The target was acyl carrier protein from Erwiniaceae.

Target sequence: MVDDTQARVMALIEPWNGRSLLTFRKKTLTPEMSLNLDMKLDPEDAAECLQNVFDAFGMDSDEVAFSRYYPKNPGEAIPLTIGMLVESARARQWCYD

Starting minibinder sequence: SLLDKLKTHRLYIYMLLDRARLAKTSKEFKSLKKQILDAIAKMQKDVGADNPKVIALTKEFKAELAEAQLNFNKSMYARGLDPNS

Predicted structure:
């Protein structure tokens, strides 16, 4: 039996690939990449992306402590990785915070 | 969908409220308060000000902001500082 969760999450994130002003081309998405630190999505784009994944897997975004990933001081940001979304999607609930 | 847009706004606005609860200076708190009020207005525009869920969330966000303001004022007074400076 093939688990396609990672491929589904990657497809749902793909519209935000290359949305940073500093990228010259899209990158191949990996589970280790973070929406906030590697893809450099601003908070509004990251919130939209995260909600898109959550809706697809029936997850409740109320569980997400979003300010941990977008704090006032950028040096304090916890990486919001694609892998975190994949693991949470497999569990059908947010597995972090 | 409008529900997806609403939930996205909720996620963002609660992030701003969390930052406001941690604000240490009057400048920082005033800036976050403005951002929260602007974000509420954007939610109302994007989803619909007459949408019952928007009305309920607006009331909840403004109550949370008022509580954050009160707690900020208390913390400033406890430190011997003027919350309006």
């Amino acid at each position: 039996m093939v688990d396609d969760t990672q491929a589904r999450v990657m497809a749902l994130i793909e519209p935000w690939n290359g949305r940073s002003l500093l990228t010259f081309r899209k990158k191949t998405l990996t589970p280790e990449m973070s929406l906030n630190l590697d893809m450099k999505l601003d908070p509004e784009d990251a919130a939209e992306c995260l909600q898109n994944v959550f809706d697809a897997f029936g997850m409740d975004s109320d569980e997400v402590a979003f300010s941990r990933y977008y704090p006032k001081n950028p040096g304090e940001a916890i990486p919001l990785t694609i892998g975190m979304l994949v693991e949470s999607a497999r569990a059908r609930q947010w597995c972090y915070d | 969908s409008l529900l997806d847009k609403l939930k996205t706004h909720r996620l963002y606005i609660y992030m701003l409220l969390d930052r406001a609860r941690l604000a240490k200076t009057s400048k920082e708190f005033k800036s976050l308060k403005k951002q929260i009020l602007d974000a509420i207005a954007k939610m109302q525009k994007d989803v619909g000000a007459d949408n019952p869920k928007v009305i309920a969330l607006t009331k909840e966000f403004k109550a949370e902001l008022a509580e954050a303001q009160l707690n900020f004022n208390k913390s400033m007074y406890a430190r011997g500082l003027d919350p309006n400076s």

All structures and binding effects were predicted computationally rather than measured.

The first candidate carried the binder mutation Met15Gln, and its predicted affinity came out behind that of the starting design. Met15, in the binder's first helix, lay against target residues Pro43, Phe66, Ser67 and Tyr70. The variant could not be placed reliably on the target. Glutamine is similar in length to methionine, but its polar amide probably suited this largely hydrophobic patch less well. Met15 was retained.

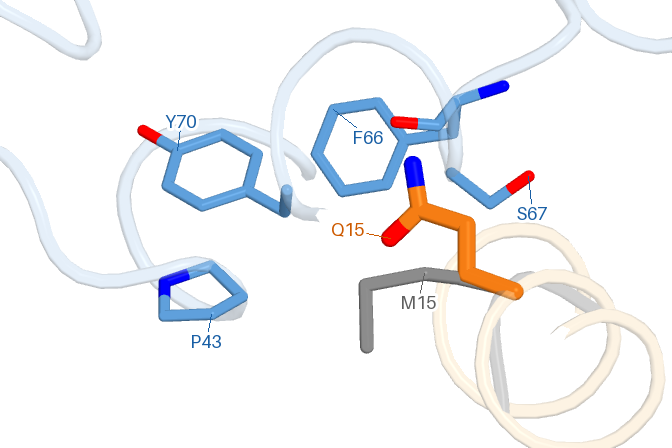
Met15Gln overlaid on the earlier pose, with the old side chain in gray, the new one in orange and target Pro43, Phe66, Ser67 and Tyr70 in blue. These views use one predicted model apiece and draw its polar contacts as dashes; a bond that most other predictions lack is treated as absent in the text.

Lys7Asn was likely detrimental to binding relative to the starting design. Lys7, also in the first helix, rested against target Gln51, and no dependable binding arrangement emerged with asparagine in its place. The shorter side chain is less favorable in a helix and may have unsettled this particular design, although the contacts did not establish a cause. The mutation was dropped.

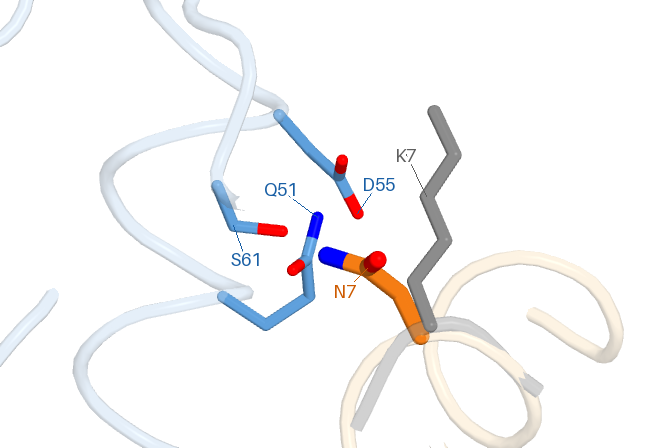
Lys7Asn overlaid on the earlier pose, with target Gln51, Asp55 and Ser61.

With Leu11Glu, predicted binding went down from that of the starting design. Leu11 projected from the middle of the first helix onto target Ala47, Ser61 and Phe66. The variant's position on the target was uncertain, plausibly because burying a carboxylate against a methyl group and an aromatic ring is costly. The starting design remained the best design so far.

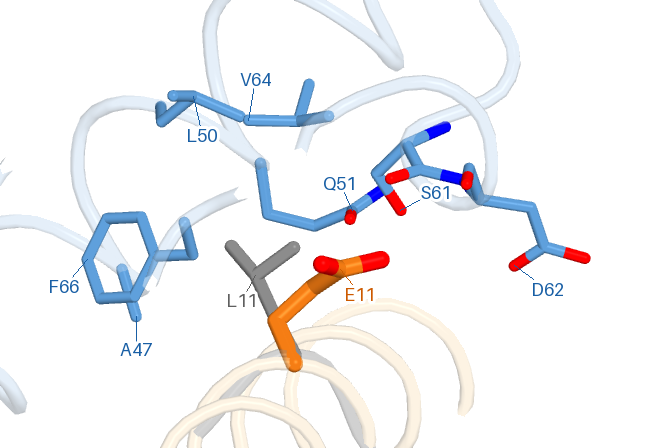
Leu11Glu superimposed on the earlier pose, among target residues including Ala47, Ser61, Asp62 and Phe66.

The Arg10Lys candidate was predicted to bind far more strongly than the starting design. Arg10, in the first helix, had both pressed against target Asp62 and formed a salt bridge with it, whereas lysine kept only the salt bridge. Elsewhere, binder Tyr12 gained a hydrogen bond to target Glu44, and binder Lys42 lost its salt bridge to that residue. The smaller charged group may have let the helix settle more comfortably, though these shifts did not fully explain so large a gain. Lys10 was carried forward.

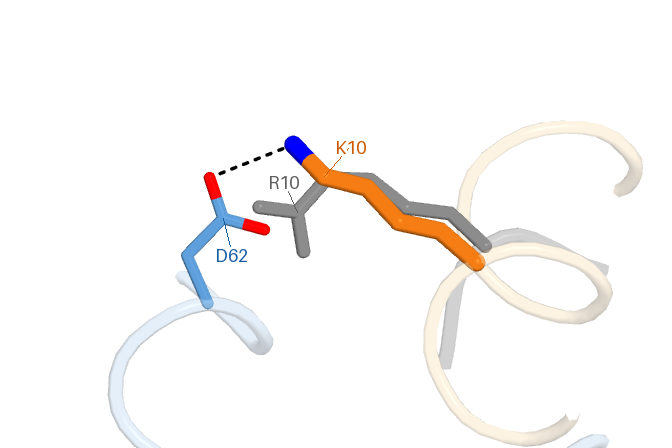
Arg10Lys beside target Asp62.

For the Leu11Met variant, binding probably deteriorated sharply relative to the best design so far. Leucine had still contacted target Ala47, Ser61 and Phe66, while methionine yielded no trustworthy complex. Since both residues are hydrophobic, the result suggested that this site also depended on leucine's compact, branched shape. Leu11 was kept.

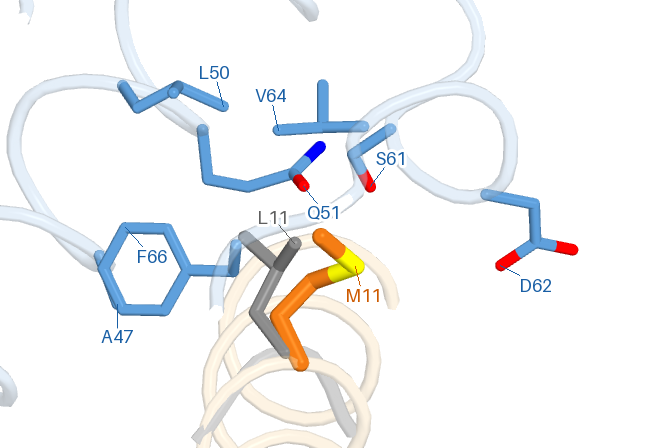
Leu11Met laid onto the earlier pose, among target residues including Ala47, Leu50, Ser61 and Phe66.

The computed affinity of the Met15Arg variant fell far behind that of the best design so far. Methionine's fit against target Pro43, Phe66, Ser67 and Tyr70 gave way to a poorly defined complex. Although the target has many acidic residues, this patch was uncharged and presumably offered little compensation for stripping water from a guanidinium group. The mutation was not adopted.

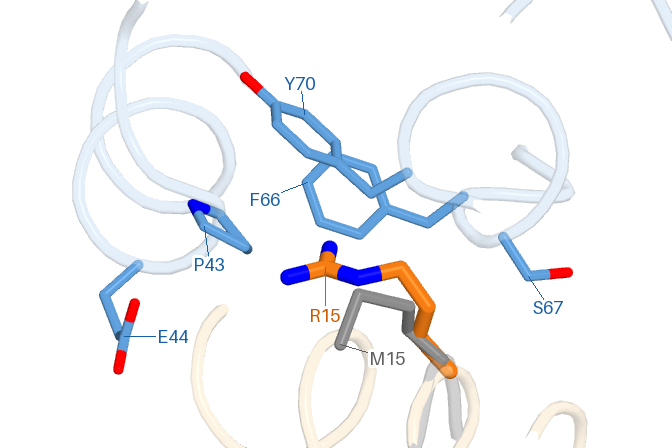
Met15Arg overlaid on the earlier pose, with target Pro43, Glu44, Phe66, Ser67 and Tyr70.

Arg19Met was likely to be highly detrimental to binding compared with the best design so far. Arg19, toward the end of the first helix, donated a hydrogen bond to the backbone of target Tyr70 and lay alongside Lys72 in the same target loop. The variant had no reliable placement. A methionine side chain cannot supply that hydrogen bond, so this end of the helix may have lost an anchor. Arg19 stayed.

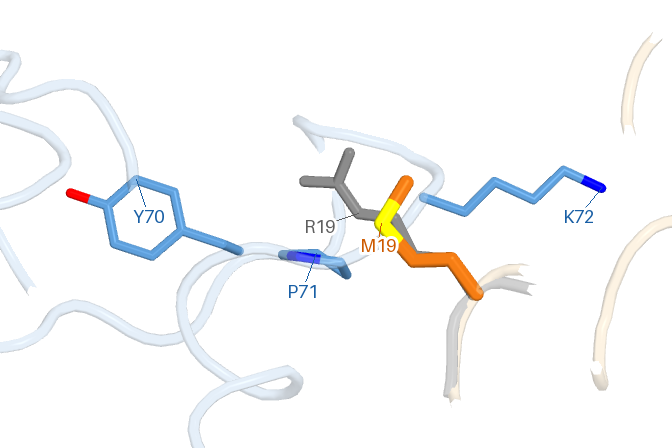
Arg19Met superimposed on the earlier pose, with target Tyr70, Pro71 and Lys72.

With Tyr12Arg, modelled binding dropped far below that of the best design so far. Tyr12, in the first helix, covered target Pro43 and Glu44 and was hydrogen-bonded to the latter. Arginine could in principle have paired with the glutamate, but no convincing bound arrangement was obtained. Loss of the aromatic ring against the proline was a plausible cause, and tyrosine was retained.

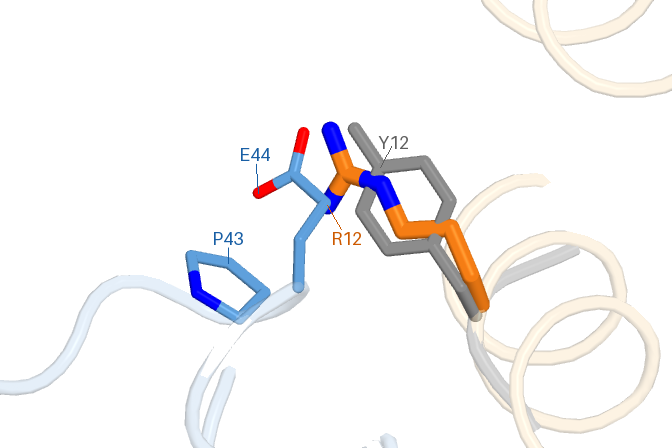
Tyr12Arg laid onto the earlier pose, with target Pro43 and Glu44.

The Lys24Thr candidate was predicted to bind more strongly than the best design so far. Position 24 sat in the loop after the binder's first helix, and both side chains only grazed target Lys72. Removing a positive charge near that lysine may have eased repulsion, but no change in direct contact accounted for the gain. Thr24 was carried forward with Lys10.

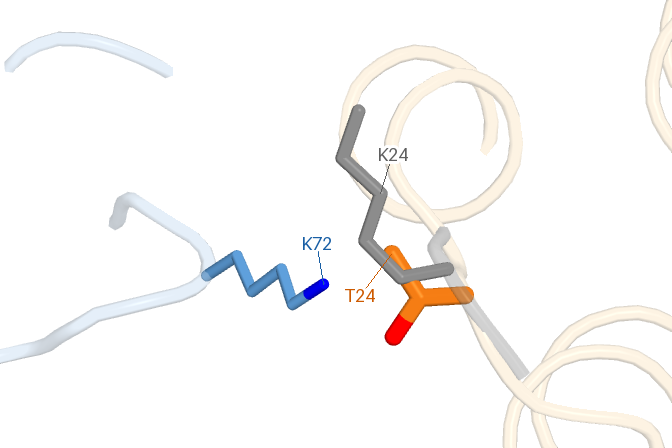
Lys24Thr near target Lys72.

For the Asp18His variant, binding probably became much weaker than in the best design so far. Asp18, in the first helix, sat against target Ser67 and formed a hydrogen bond with it. With histidine, the binding geometry was unresolved. The bulkier ring may have been unable to meet the serine at the distance and angle available to the short carboxylate. Asp18 was kept.

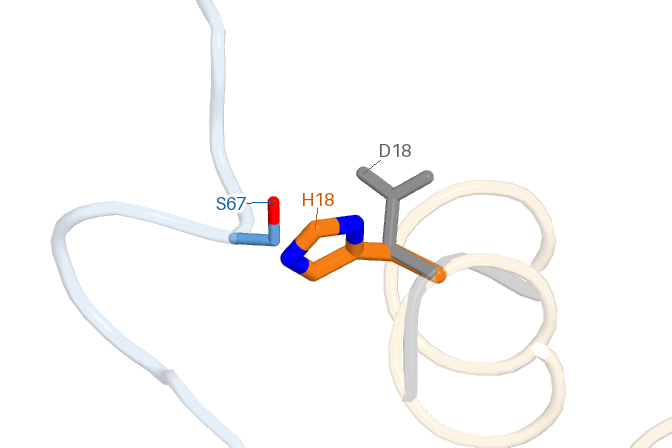
Asp18His overlaid on the earlier pose, with target Ser67.

Set against the best design so far, the predicted affinity of the Leu11Arg variant came out far behind. The mutation put a long, charged side chain where leucine had nestled against target Ala47, Ser61 and Phe66, and no credible complex resulted. Acidic, basic and flexible hydrophobic replacements had now all fared worse, consistent with a site selective for both shape and nonpolar character. Leucine again stayed.

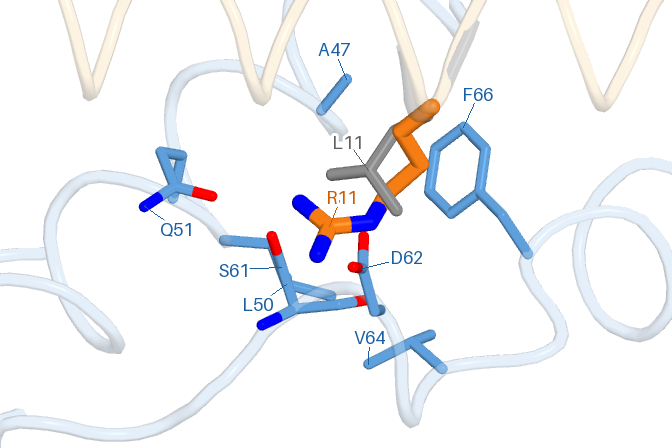
Leu11Arg superimposed on the earlier pose, among target residues including Ala47, Ser61, Val64 and Phe66.

Asp4Ser was likely to be highly beneficial for binding relative to the best design so far. Asp4, near the start of the first helix, had lain against target Asp55, bringing like charges together. Serine formed a hydrogen bond with Asp55 instead. Exchanging a repulsive contact for an attractive one offered a straightforward explanation for the gain, and Ser4 was carried forward with Lys10 and Thr24.

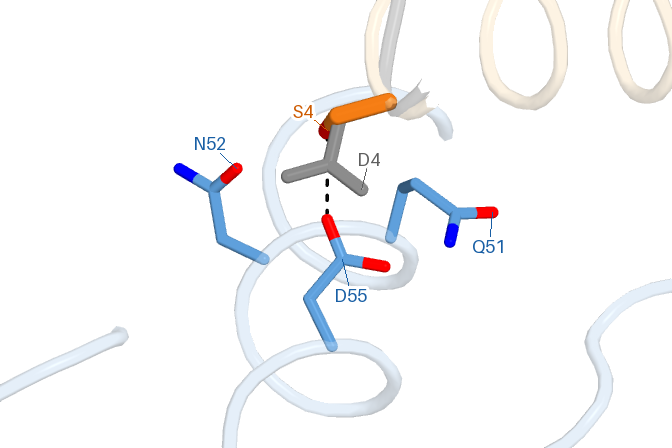
Asp4Ser with target Gln51, Asn52 and Asp55.

When Met15Arg was tried again, now in the design containing Ser4, predicted binding fell steeply. Methionine had maintained its contacts with target Pro43, Phe66, Ser67 and Tyr70, and the arginine variant once more lacked a well-defined position. The gains elsewhere apparently could not offset a charge in this hydrophobic patch, and the mutation was discarded.

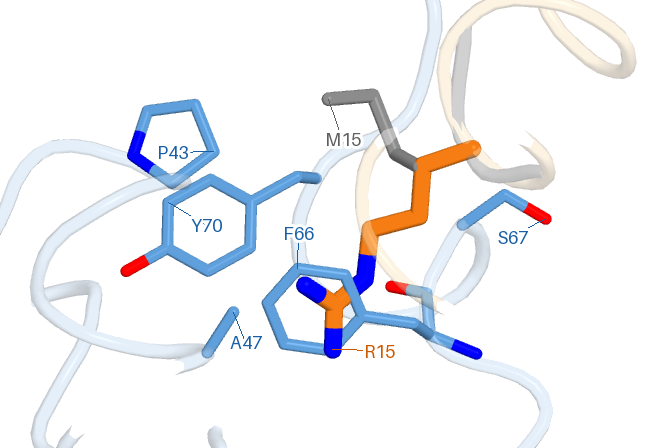
Met15Arg laid onto the earlier pose, with target Pro43, Ala47, Phe66, Ser67 and Tyr70.

Lys7Asn was also re-evaluated, and this candidate was predicted to bind about as strongly as the best design so far. Asparagine rested against target Gln51, as lysine had. The contrast with its effect on the starting design suggested that a positive charge was not essential here, and that an interface better supported elsewhere could absorb the change. With no clear gain, Lys7 remained.

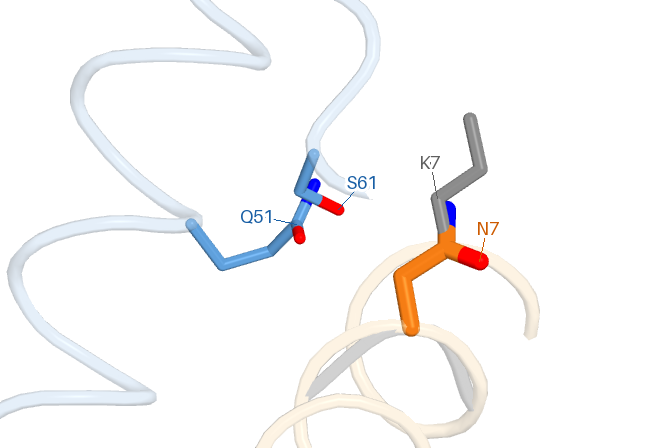
Lys7Asn with target Gln51 and Ser61.

For the Tyr12Lys variant, binding probably deteriorated relative to the best design so far. In that design, Tyr12 lay over target Pro43 and Glu44, though without its earlier hydrogen bond. Lysine stayed against Glu44 and formed a salt bridge with it, but lost contact with Pro43. Together with the arginine result, this implied that covering the proline with a ring was worth more than an added charge pair. Tyr12 was retained.

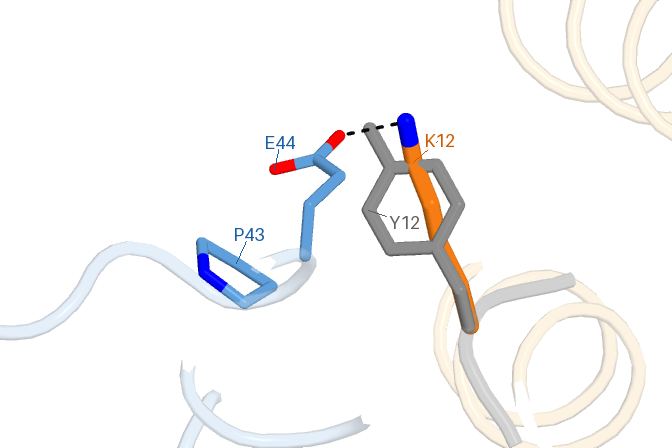
Tyr12Lys with target Pro43 and Glu44.

The modelled affinity of the Lys10Tyr variant trailed that of the best design so far by a wide margin. Lys10 had formed a salt bridge with target Asp62, and the tyrosine variant could not be positioned with any certainty. A bulky, neutral ring cannot provide the charge pairing that both arginine and lysine had offered, which probably contributed to the loss. Lys10 was kept.

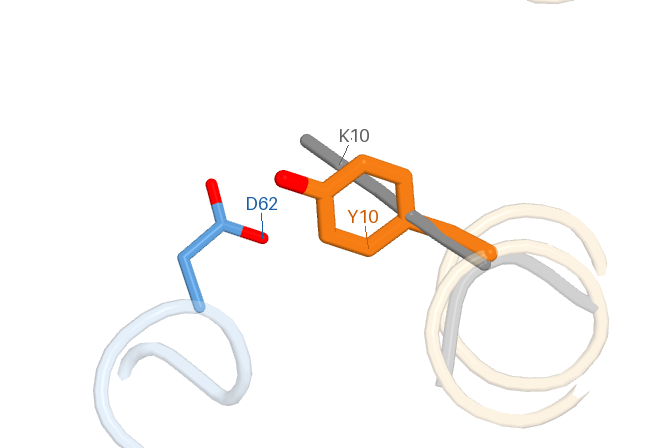
Lys10Tyr overlaid on the earlier pose, with target Asp62.

Thr8Trp was likely to be very damaging to binding compared with the best design so far. Thr8, in the first helix, fitted against Ala47 and Glu48 on a target helix. No dependable complex was found with tryptophan, whose large indole ring may have held the helices apart. The mutation was dropped.

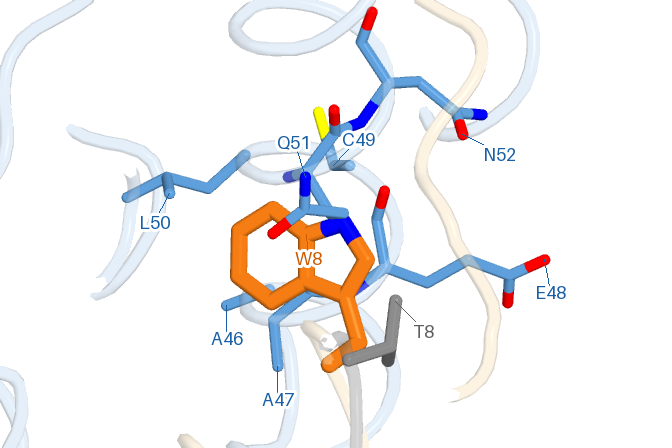
Thr8Trp superimposed on the earlier pose, with target residues Ala46 through Asn52.

With Ala23Ser, predicted binding stayed at about the level of the best design so far. This binder loop position made only marginal contact with target Lys72 as either alanine or serine. The added hydroxyl apparently found no useful partner at the rim of the interface, and Ala23 was left in place.

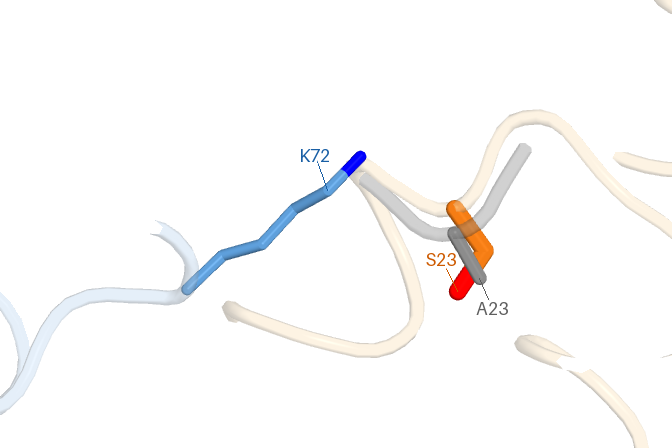
Ala23Ser near target Lys72.

The Glu60Gln candidate was computed to bind about as strongly as the best design so far. Position 60 lay in the binder's third helix, where neither side chain made a persistent contact with the target. The charge was presumably too remote for its removal to matter, and the mutation was not adopted.

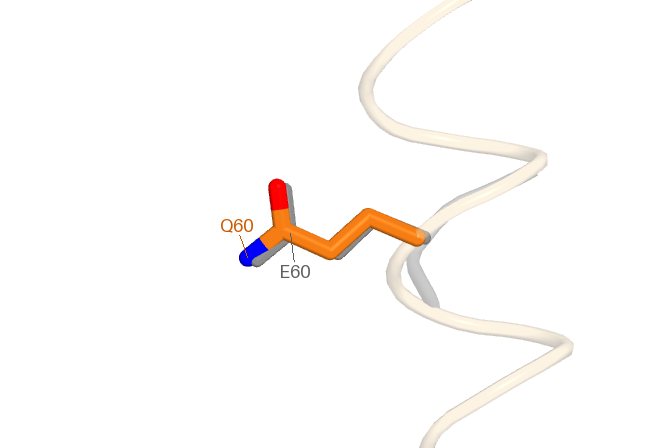
Glu60Gln, with no target residue close enough to be drawn.

The best design overall combined Asp4Ser, Arg10Lys and Lys24Thr. It was predicted to bind far more strongly than the starting design, and its interface was modelled with confidence.

Final sequence: SLLSKLKTHKLYIYMLLDRARLATTSKEFKSLKKQILDAIAKMQKDVGADNPKVIALTKEFKAELAEAQLNFNKSMYARGLDPNS

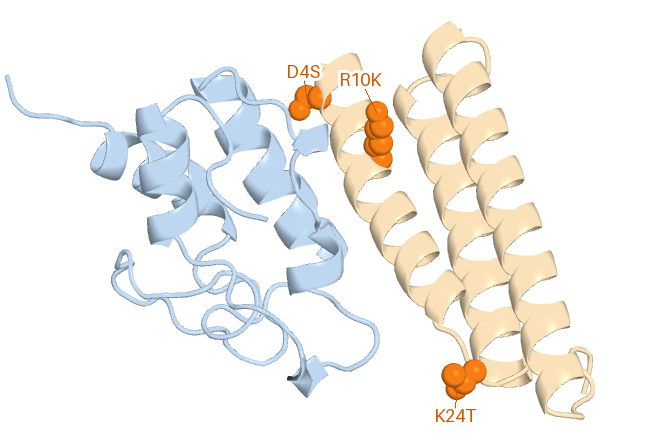
The final complex, with the target in pale blue, the binder in pale orange and the side chains introduced by Asp4Ser, Arg10Lys and Lys24Thr as orange spheres.

Taken together, the predictions favored a binder whose first helix presented a closely fitted hydrophobic center. This meant a branched leucine at position 11 against target Ala47, Ser61 and Phe66, an aromatic tyrosine at position 12 over target Pro43 and Glu44, and a nonpolar methionine at position 15 against target Pro43, Phe66, Ser67 and Tyr70. Beside these, a small residue such as threonine suited position 8, opposite target Ala47 and Glu48.

Around that center, the predictions favored matched polar groups: a small, neutral hydrogen-bond donor at position 4 for target Asp55, lysine in preference to arginine at position 10 for target Asp62, aspartate at position 18 for target Ser67, and arginine at position 19 for the backbone of target Tyr70. Threonine was preferred to lysine at position 24, near target Lys72. In the final design, Lys72 also formed a hydrogen bond with the backbone of binder Leu22 and a salt bridge with binder Glu28, while binder Lys42 again paired with target Glu44, although none of these three binder positions was varied.

The features to avoid, according to the predictions, were polar or charged replacements in the hydrophobic center, a change of shape at position 11, bulky rings at positions 8, 10 and 18, loss of the hydrogen-bond donor at position 19, and like charges facing target Asp55 or, more tentatively, Lys72. Conservative changes at binder positions 23 and 60 made little difference, and asparagine at position 7 was tolerated only in the design already improved elsewhere.